# Designing a minibinder against ThiS

A phenylalanine near the C-terminus of the target sits at the centre of this binding site, where a helix and a strand of the binder close around it. The target is the thiamine biosynthesis protein ThiS from Gammaproteobacteria, and its partner is a 94-residue minibinder. All structures and binding changes described here are computed, not measured in the lab.

Target sequence: MRVLVNGKPISLASRNISLLNLISEKSIAIEGCAIAINGHILPRNIWGETILTDGDQISLFQAIAGG

Starting design: SEKKYKKAALKVEKLVAKELGKYISEKELERIRKKLFKSSSAKRAFIDFSLKILMILYLKSGGDKKVIEKFSNIVKEVYKEELGGSFLFRKLGQ

The predicted pose of the binder on its target:
């Protein structure tokens, strides 16, 4: 299965991977992130139940605050 | 302090309404701010507020680099002025 993350194709090992599994596989901290799939912003509380589909377009931004 | 994060968010809201109001209304900005600061610690609320607005601008502008850069600079400068620190956005997966 392949998805687009910020325009870049990413191959995934299996089908029916959740959004949280993608985040975990890429070692992305869930705090300080925002995610949209196919133009729809997804609140964090539904990331675990959101199943990725082949060809999904994912937008992923992180905020980093220091000091 | 909670006051500094709330002040920073209000400054960002004002500047976004002025400079990027084509993409997001003043009412929507206020709604997002009030909801997040009611339900989260002040620092978390500011971070989540800034991320939500960034994503809205990204989606509504079709990923326009000038729009994203303008908003990023607004947040960076306000955070530096009010909190004395650094703030940046990172587009992951590239």
């Amino acid at each position: 299965m392949r998805v687009l993350v910020n325009g870049k194709p990413i191959s995934l090992a299996s089908r029916n991977i959740s959004l949280l599994n993608l985040i975990s596989e890429k070692s992305i901290a869930i705090e300080g992130c925002a995610i949209a799939i196919n133009g729809h912003i997804l609140p964090r509380n539904i990331w675990g139940e959101t199943i990725l589909t082949d060809g999904d377009q994912i937008s992923l931004f992180q905020a980093i605050a220091g000091g | 302090s909670e006051k500094k994060y709330k002040k920073a968010a209000l400054k960002v809201e004002k500047l976004v309404a002025k400079e990027l109001g084509k993409y997001i209304s003043e009412k929507e900005l206020e709604r997002i701010r009030k909801k997040l600061f009611k339900s989260s610690s002040a620092k978390r609320a500011f971070i989540d507020f800034s991320l939500k607005i960034l994503m809205i601008l990204y989606l509504k502008s079709g990923g326009d680099k000038k729009v994203i850069e303008k908003f990023s600079n607004i947040v960076k400068e306000v955070y530096k002025e009010e909190l004395g620190g650094s703030f940046l956005f990172r587009k992951l997966g590239q």

The binder's third helix lays L51, L54, M55 and Y58 against that phenylalanine, target F61. The binder's strand pairs with the target's through backbone hydrogen bonds, from binder S86, L88 and R90 to target G66, I64 and Q62, respectively. Each round makes a substitution in the working design, meaning the best so far, and is judged against it.

## The binder's strand and tail

Round 1. In the presence of G93F, predicted binding appears essentially unaffected. In the binder's tail loop, G93 only grazes target V5 and K8, whereas phenylalanine settles against target V5, K26, I28 and L60. Binder D48 also gains a salt bridge to target R44. The ring seems suited to this largely hydrophobic patch, but the added contacts bring no clear benefit, and glycine stays.

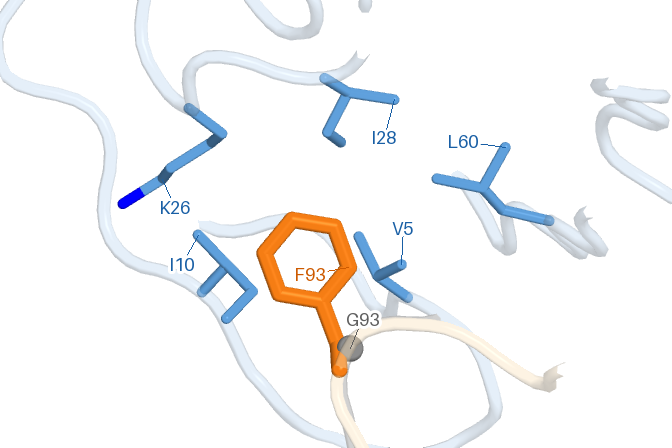
G93F near target V5, K26, I28 and L60, with the old side chain gray, the new one orange and target residues blue. Dashes in these pictures mark polar contacts in a single prediction; the text follows the consensus of the predictions, so the two can differ.

Round 2. Carrying F89Q, the binder is predicted to be greatly impaired relative to the working design. Both side chains touch target A63 from the binder's strand, but contacts shift elsewhere. Binder M55 and Y58 lose target S59, and binder L59 loses target A36, while binder K52 gains target I41 and binder Y79 gains target A65 and G66. The phenylalanine may help keep helix and strand seated together.

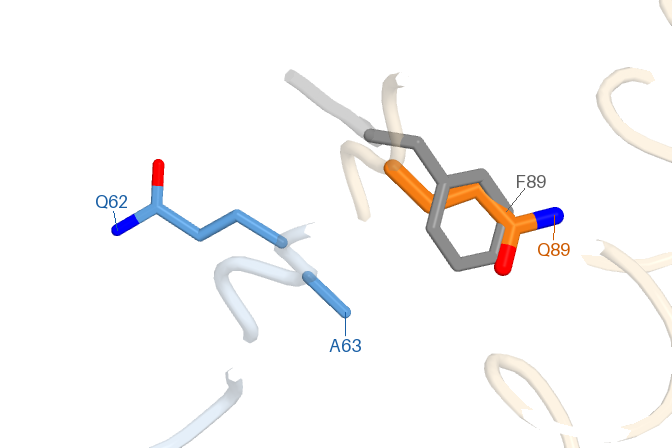
F89Q beside target Q62 and A63.

Round 3. With K91F, the binder is expected to bind less tightly. At the end of the binder's strand, lysine lies against both target N6 and F61. Phenylalanine keeps only F61, and binder L59 loses target A36. A rigid ring may be less able than a flexible chain to reach both neighbours.

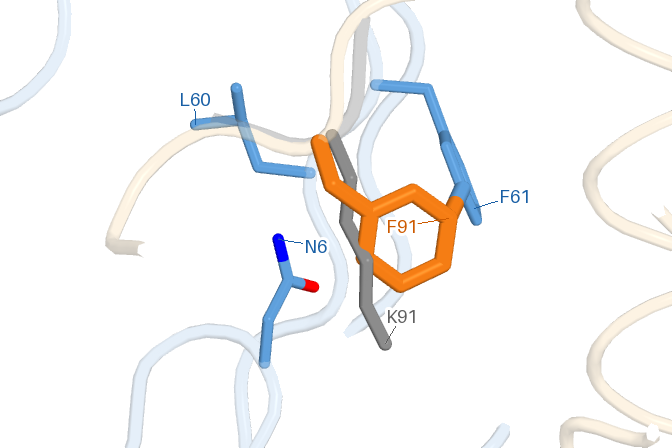
K91F with target N6, L60 and F61.

## Along the target strand from F61 to A65

Round 4. In the presence of L54I, modelled binding appears about the same. Either isomer gives target F61 a hydrophobic partner on the binder's helix. Binder D48 gains the salt bridge to target R44, while binder L92 loses its backbone hydrogen bond to target L60 and its contact with Q62. These changes may offset each other, and leucine stays.

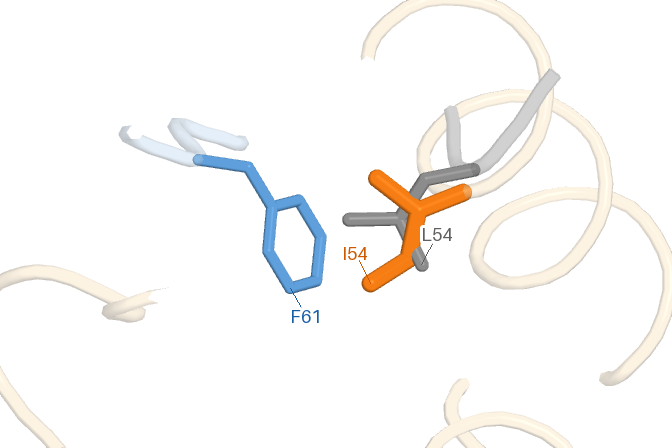
L54I beside target F61.

Round 5. Carrying F87W, the binder is predicted to be roughly unchanged in binding. Tryptophan covers target A63 and A65 from the strand, as phenylalanine does, and binder Y79 replaces binder I47 against A65. These small alanines seem to leave room for either ring. The substitution is not kept.

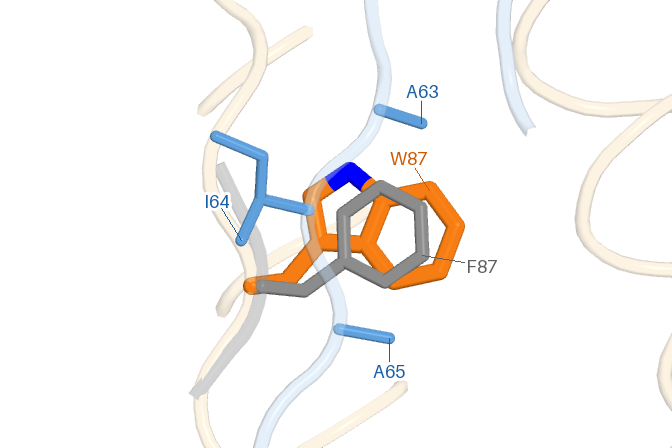
F87W with target A63, I64 and A65.

Round 6. With K91M, the binder is expected to bind about as tightly. Methionine preserves lysine's contacts with target N6 and F61. Read alongside K91F, this suggests that a long, flexible chain matters more here than a positive charge. The working design retains lysine.

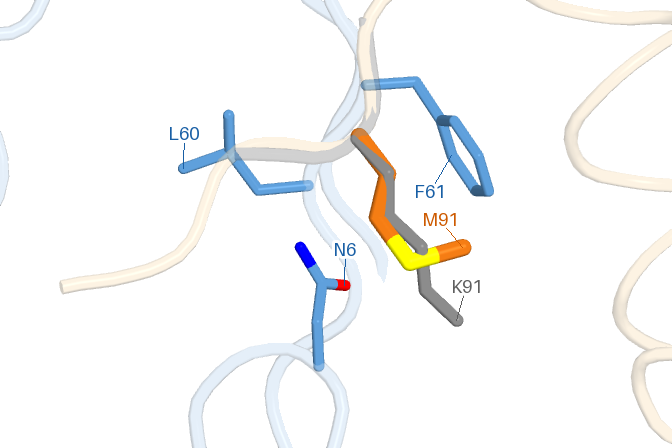
K91M with target N6, L60 and F61.

Round 7. In the presence of L51W, predicted binding appears sharply diminished. From the binder's helix, leucine nestles between two target segments, G32 to A34 and F61 to A63. The variant cannot be placed reliably on the target, so its contacts are unknown. A reasonable inference is that tryptophan is too bulky for so enclosed a space.

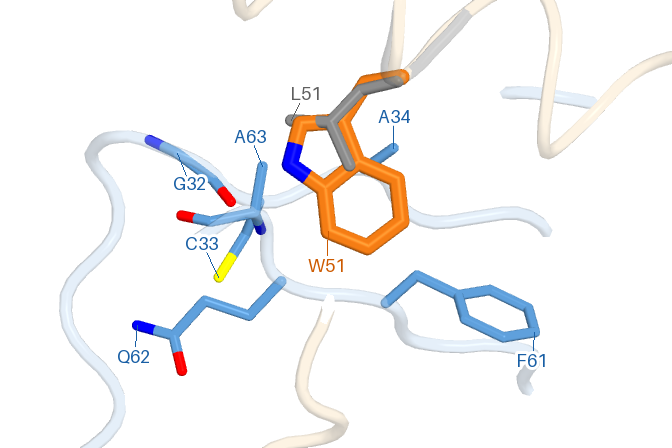
L51W laid onto the earlier design's pose, among target G32, C33, A34, F61, Q62 and A63.

## The patch around target A36, G39 and I41

Round 8. Carrying L59F, the binder is predicted to be impaired in binding. At this helix position, both leucine and phenylalanine meet target A36, G39 and I41. However, binder M55 and Y58 lose target S59, while binder Y79 gains target A65. The larger ring may fit only by nudging the helix.

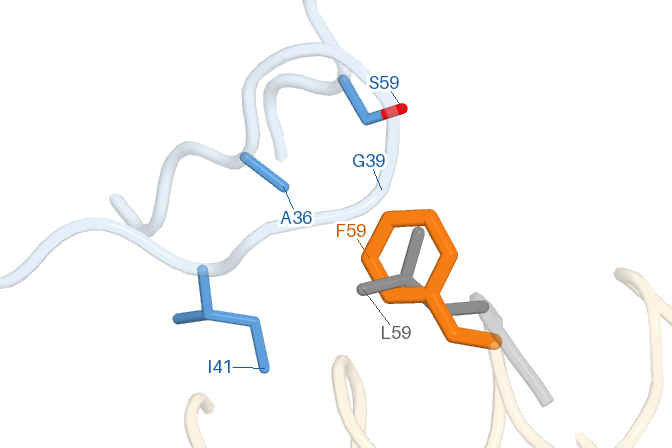
L59F with target A36, G39, I41 and S59.

Round 9. With L59A, the binder is expected to bind far less tightly. Alanine gives up target A36 and I41 and scarcely reaches G39. A new hydrogen bond from binder R90 to target Q62 and a contact from binder Y79 to target A65 do not compensate. The patch probably needs more hydrophobic cover than a methyl group provides.

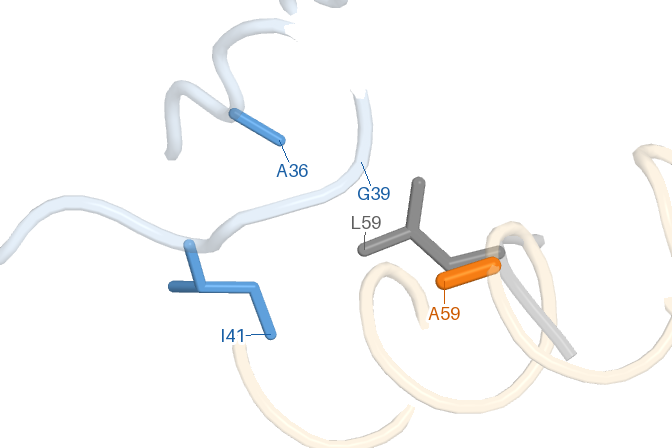
L59A with target A36, G39 and I41.

## The paired strands and the adjoining loop

Round 10. In the presence of F89S, computed binding appears diminished. Where phenylalanine rests on target A63, serine only brushes Q62 and A63, and contacts elsewhere shift as they do with F89Q. Both polar replacements thus point to a supporting role for the ring, though the contacts do not explain why glutamine costs more.

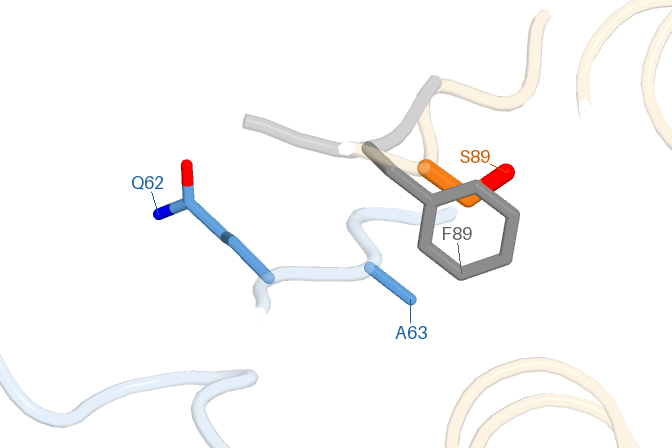
F89S beside target Q62 and A63.

Round 11. Carrying G93E, the binder is predicted to be about level with the working design. Glycine lies at the edge of contact with target V5 and K8, and glutamate merely skims K8. Despite the opposite charges, no salt bridge appears, and the substitution is set aside.

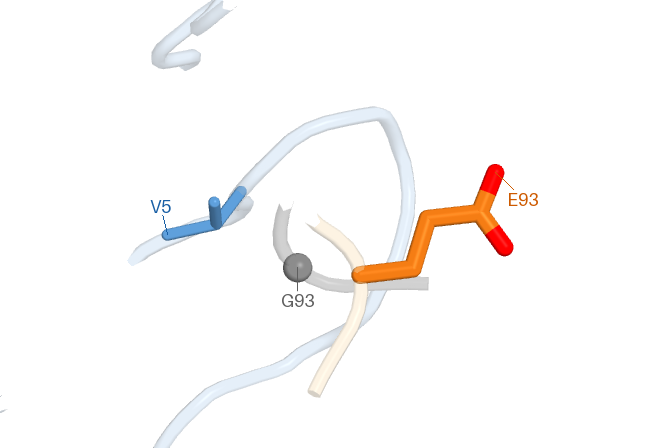
G93E near target V5.

Round 12. With L88S, the binder is expected to bind about as tightly. Serine loses leucine's side-chain contact with target I64, and binder I47 loses target A65, but the backbone hydrogen bond to I64 survives. This strand position seems to contribute mainly through its backbone. Leucine stays.

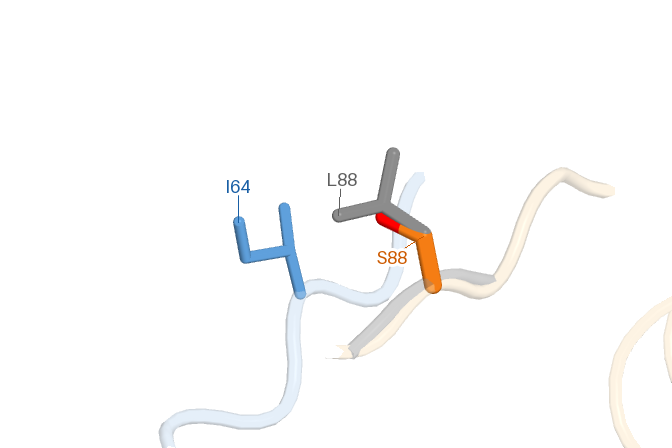
L88S beside target I64.

## The binder's helix near target G39 and S59

Round 13. In the presence of L59H, predicted binding appears diminished. Histidine keeps target G39 but loses leucine's contacts with A36 and I41, and its polar ring is probably a poor match for these nonpolar residues. Taken with the phenylalanine and alanine results, this suggests a preference for a medium-sized aliphatic side chain.

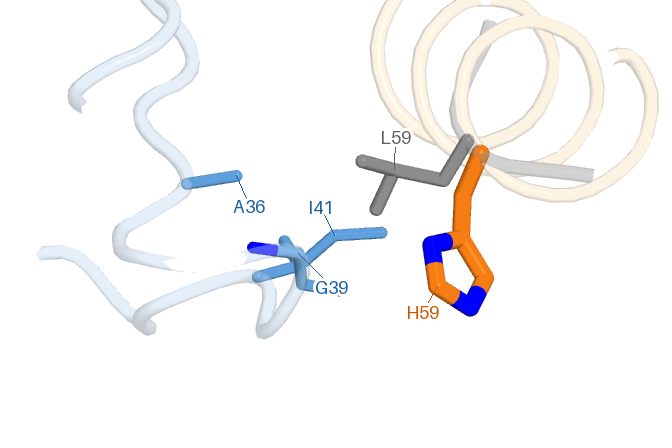
L59H with target A36, G39 and I41.

Round 14. Carrying Y58H, the binder is predicted to be improved in binding. Tyrosine leans on target S59 and F61 from the helix. Histidine stays against F61 and forms a hydrogen bond to S59, so a smaller, polar ring may suit this boundary between an aromatic residue and a serine. Y58H enters the working design.

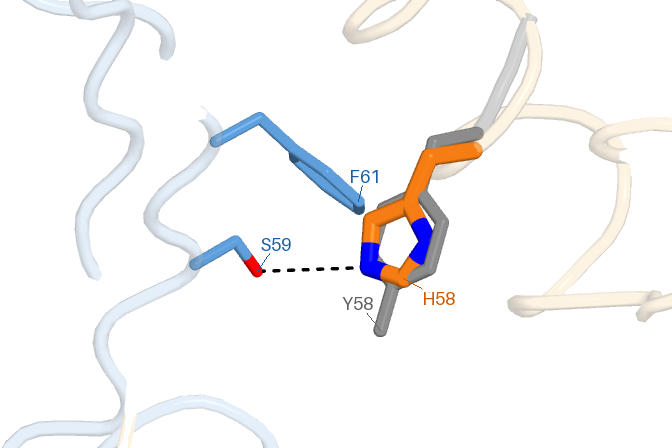
Y58H beside target S59 and F61.

## The tail and strand, from target V5 to I64

Round 15. With L92F, the binder is expected to bind more tightly than the working design carrying Y58H. In the tail loop, leucine touches target L60 and Q62. Phenylalanine trades Q62 for V5, K26 and I28, keeping both the L60 contact and the backbone hydrogen bonds to target N6 and L60. The gain plausibly comes from covering a hydrophobic patch from an already anchored backbone. L92F is carried forward.

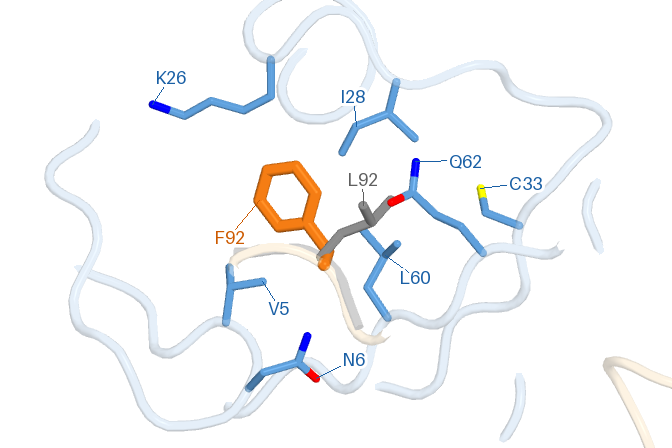
L92F among target V5, N6, K26, I28, L60 and Q62.

Round 16. In the presence of L88S, now alongside Y58H+L92F, modelled binding appears essentially unaffected. As before, the backbone hydrogen bond to target I64 holds, while the side-chain contact disappears and binder I47 parts from target A65. Leucine again seems dispensable, but serine offers no clear gain and is not adopted.

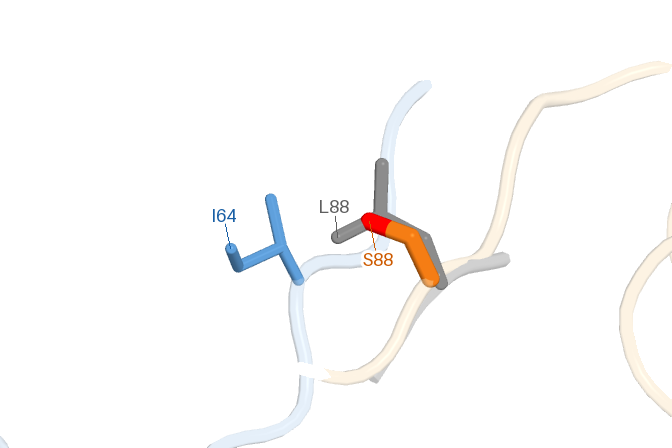
L88S with target I64.

Round 17. Carrying G93F, the binder is predicted to be impaired relative to the working design. Glycine now has no stable contact with the target, and the new ring lies against target V5, K8 and I10. In round 1, where it is neutral, it reaches K26, I28 and L60, but binder F92 now occupies that patch. The second ring may be pushed to a less favorable spot, and glycine stays.

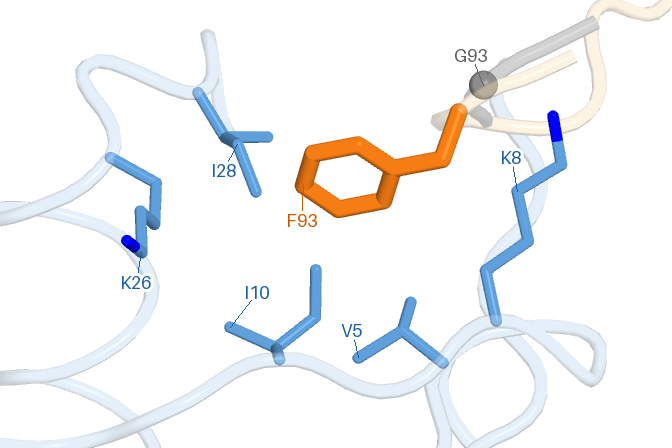
G93F with target V5, K8, I10, K26 and I28.

## The whole interface

The best design overall carries Y58H+L92F. It is predicted to bind far better than the starting design, and its interface is modelled with confidence.

Final design: SEKKYKKAALKVEKLVAKELGKYISEKELERIRKKLFKSSSAKRAFIDFSLKILMILHLKSGGDKKVIEKFSNIVKEVYKEELGGSFLFRKFGQ

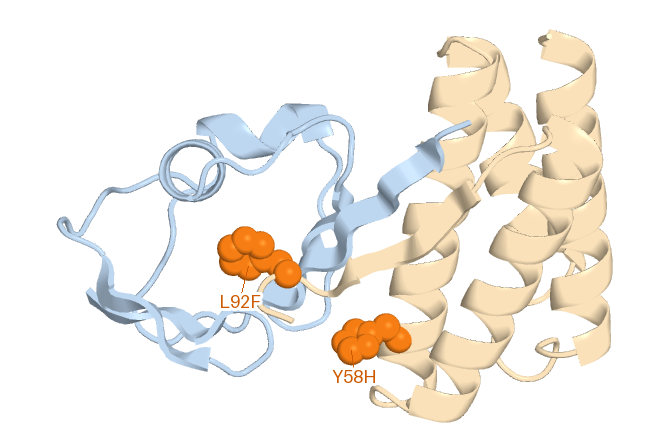
The whole final complex, with the target pale blue, the binder pale orange and the side chains changed by Y58H+L92F as orange spheres.

The predictions favor a binder whose helix presents closely fitting hydrophobic side chains: L51, L54 and M55 around target F61, and L59 over target G39 and I41. Position 54 accepts isoleucine, but leucine is preferred to every replacement tried at 51 and 59. At 58 they favor histidine, although its hydrogen bond to target S59 does not appear in the final model and remains a tentative explanation.

Along the binder's strand, they favor backbone pairing with target Q62, I64 and G66, with phenylalanine at 89 and a flexible lysine or methionine at 91. Position 87 takes either aromatic residue tried, and 88 tolerates serine. In the tail, they favor phenylalanine at 92, reaching target V5, K26, I28 and L60. They argue against tryptophan at 51, rings or alanine at 59, polar side chains at 89, phenylalanine at 91, and a second phenylalanine at 93 once F92 is in place.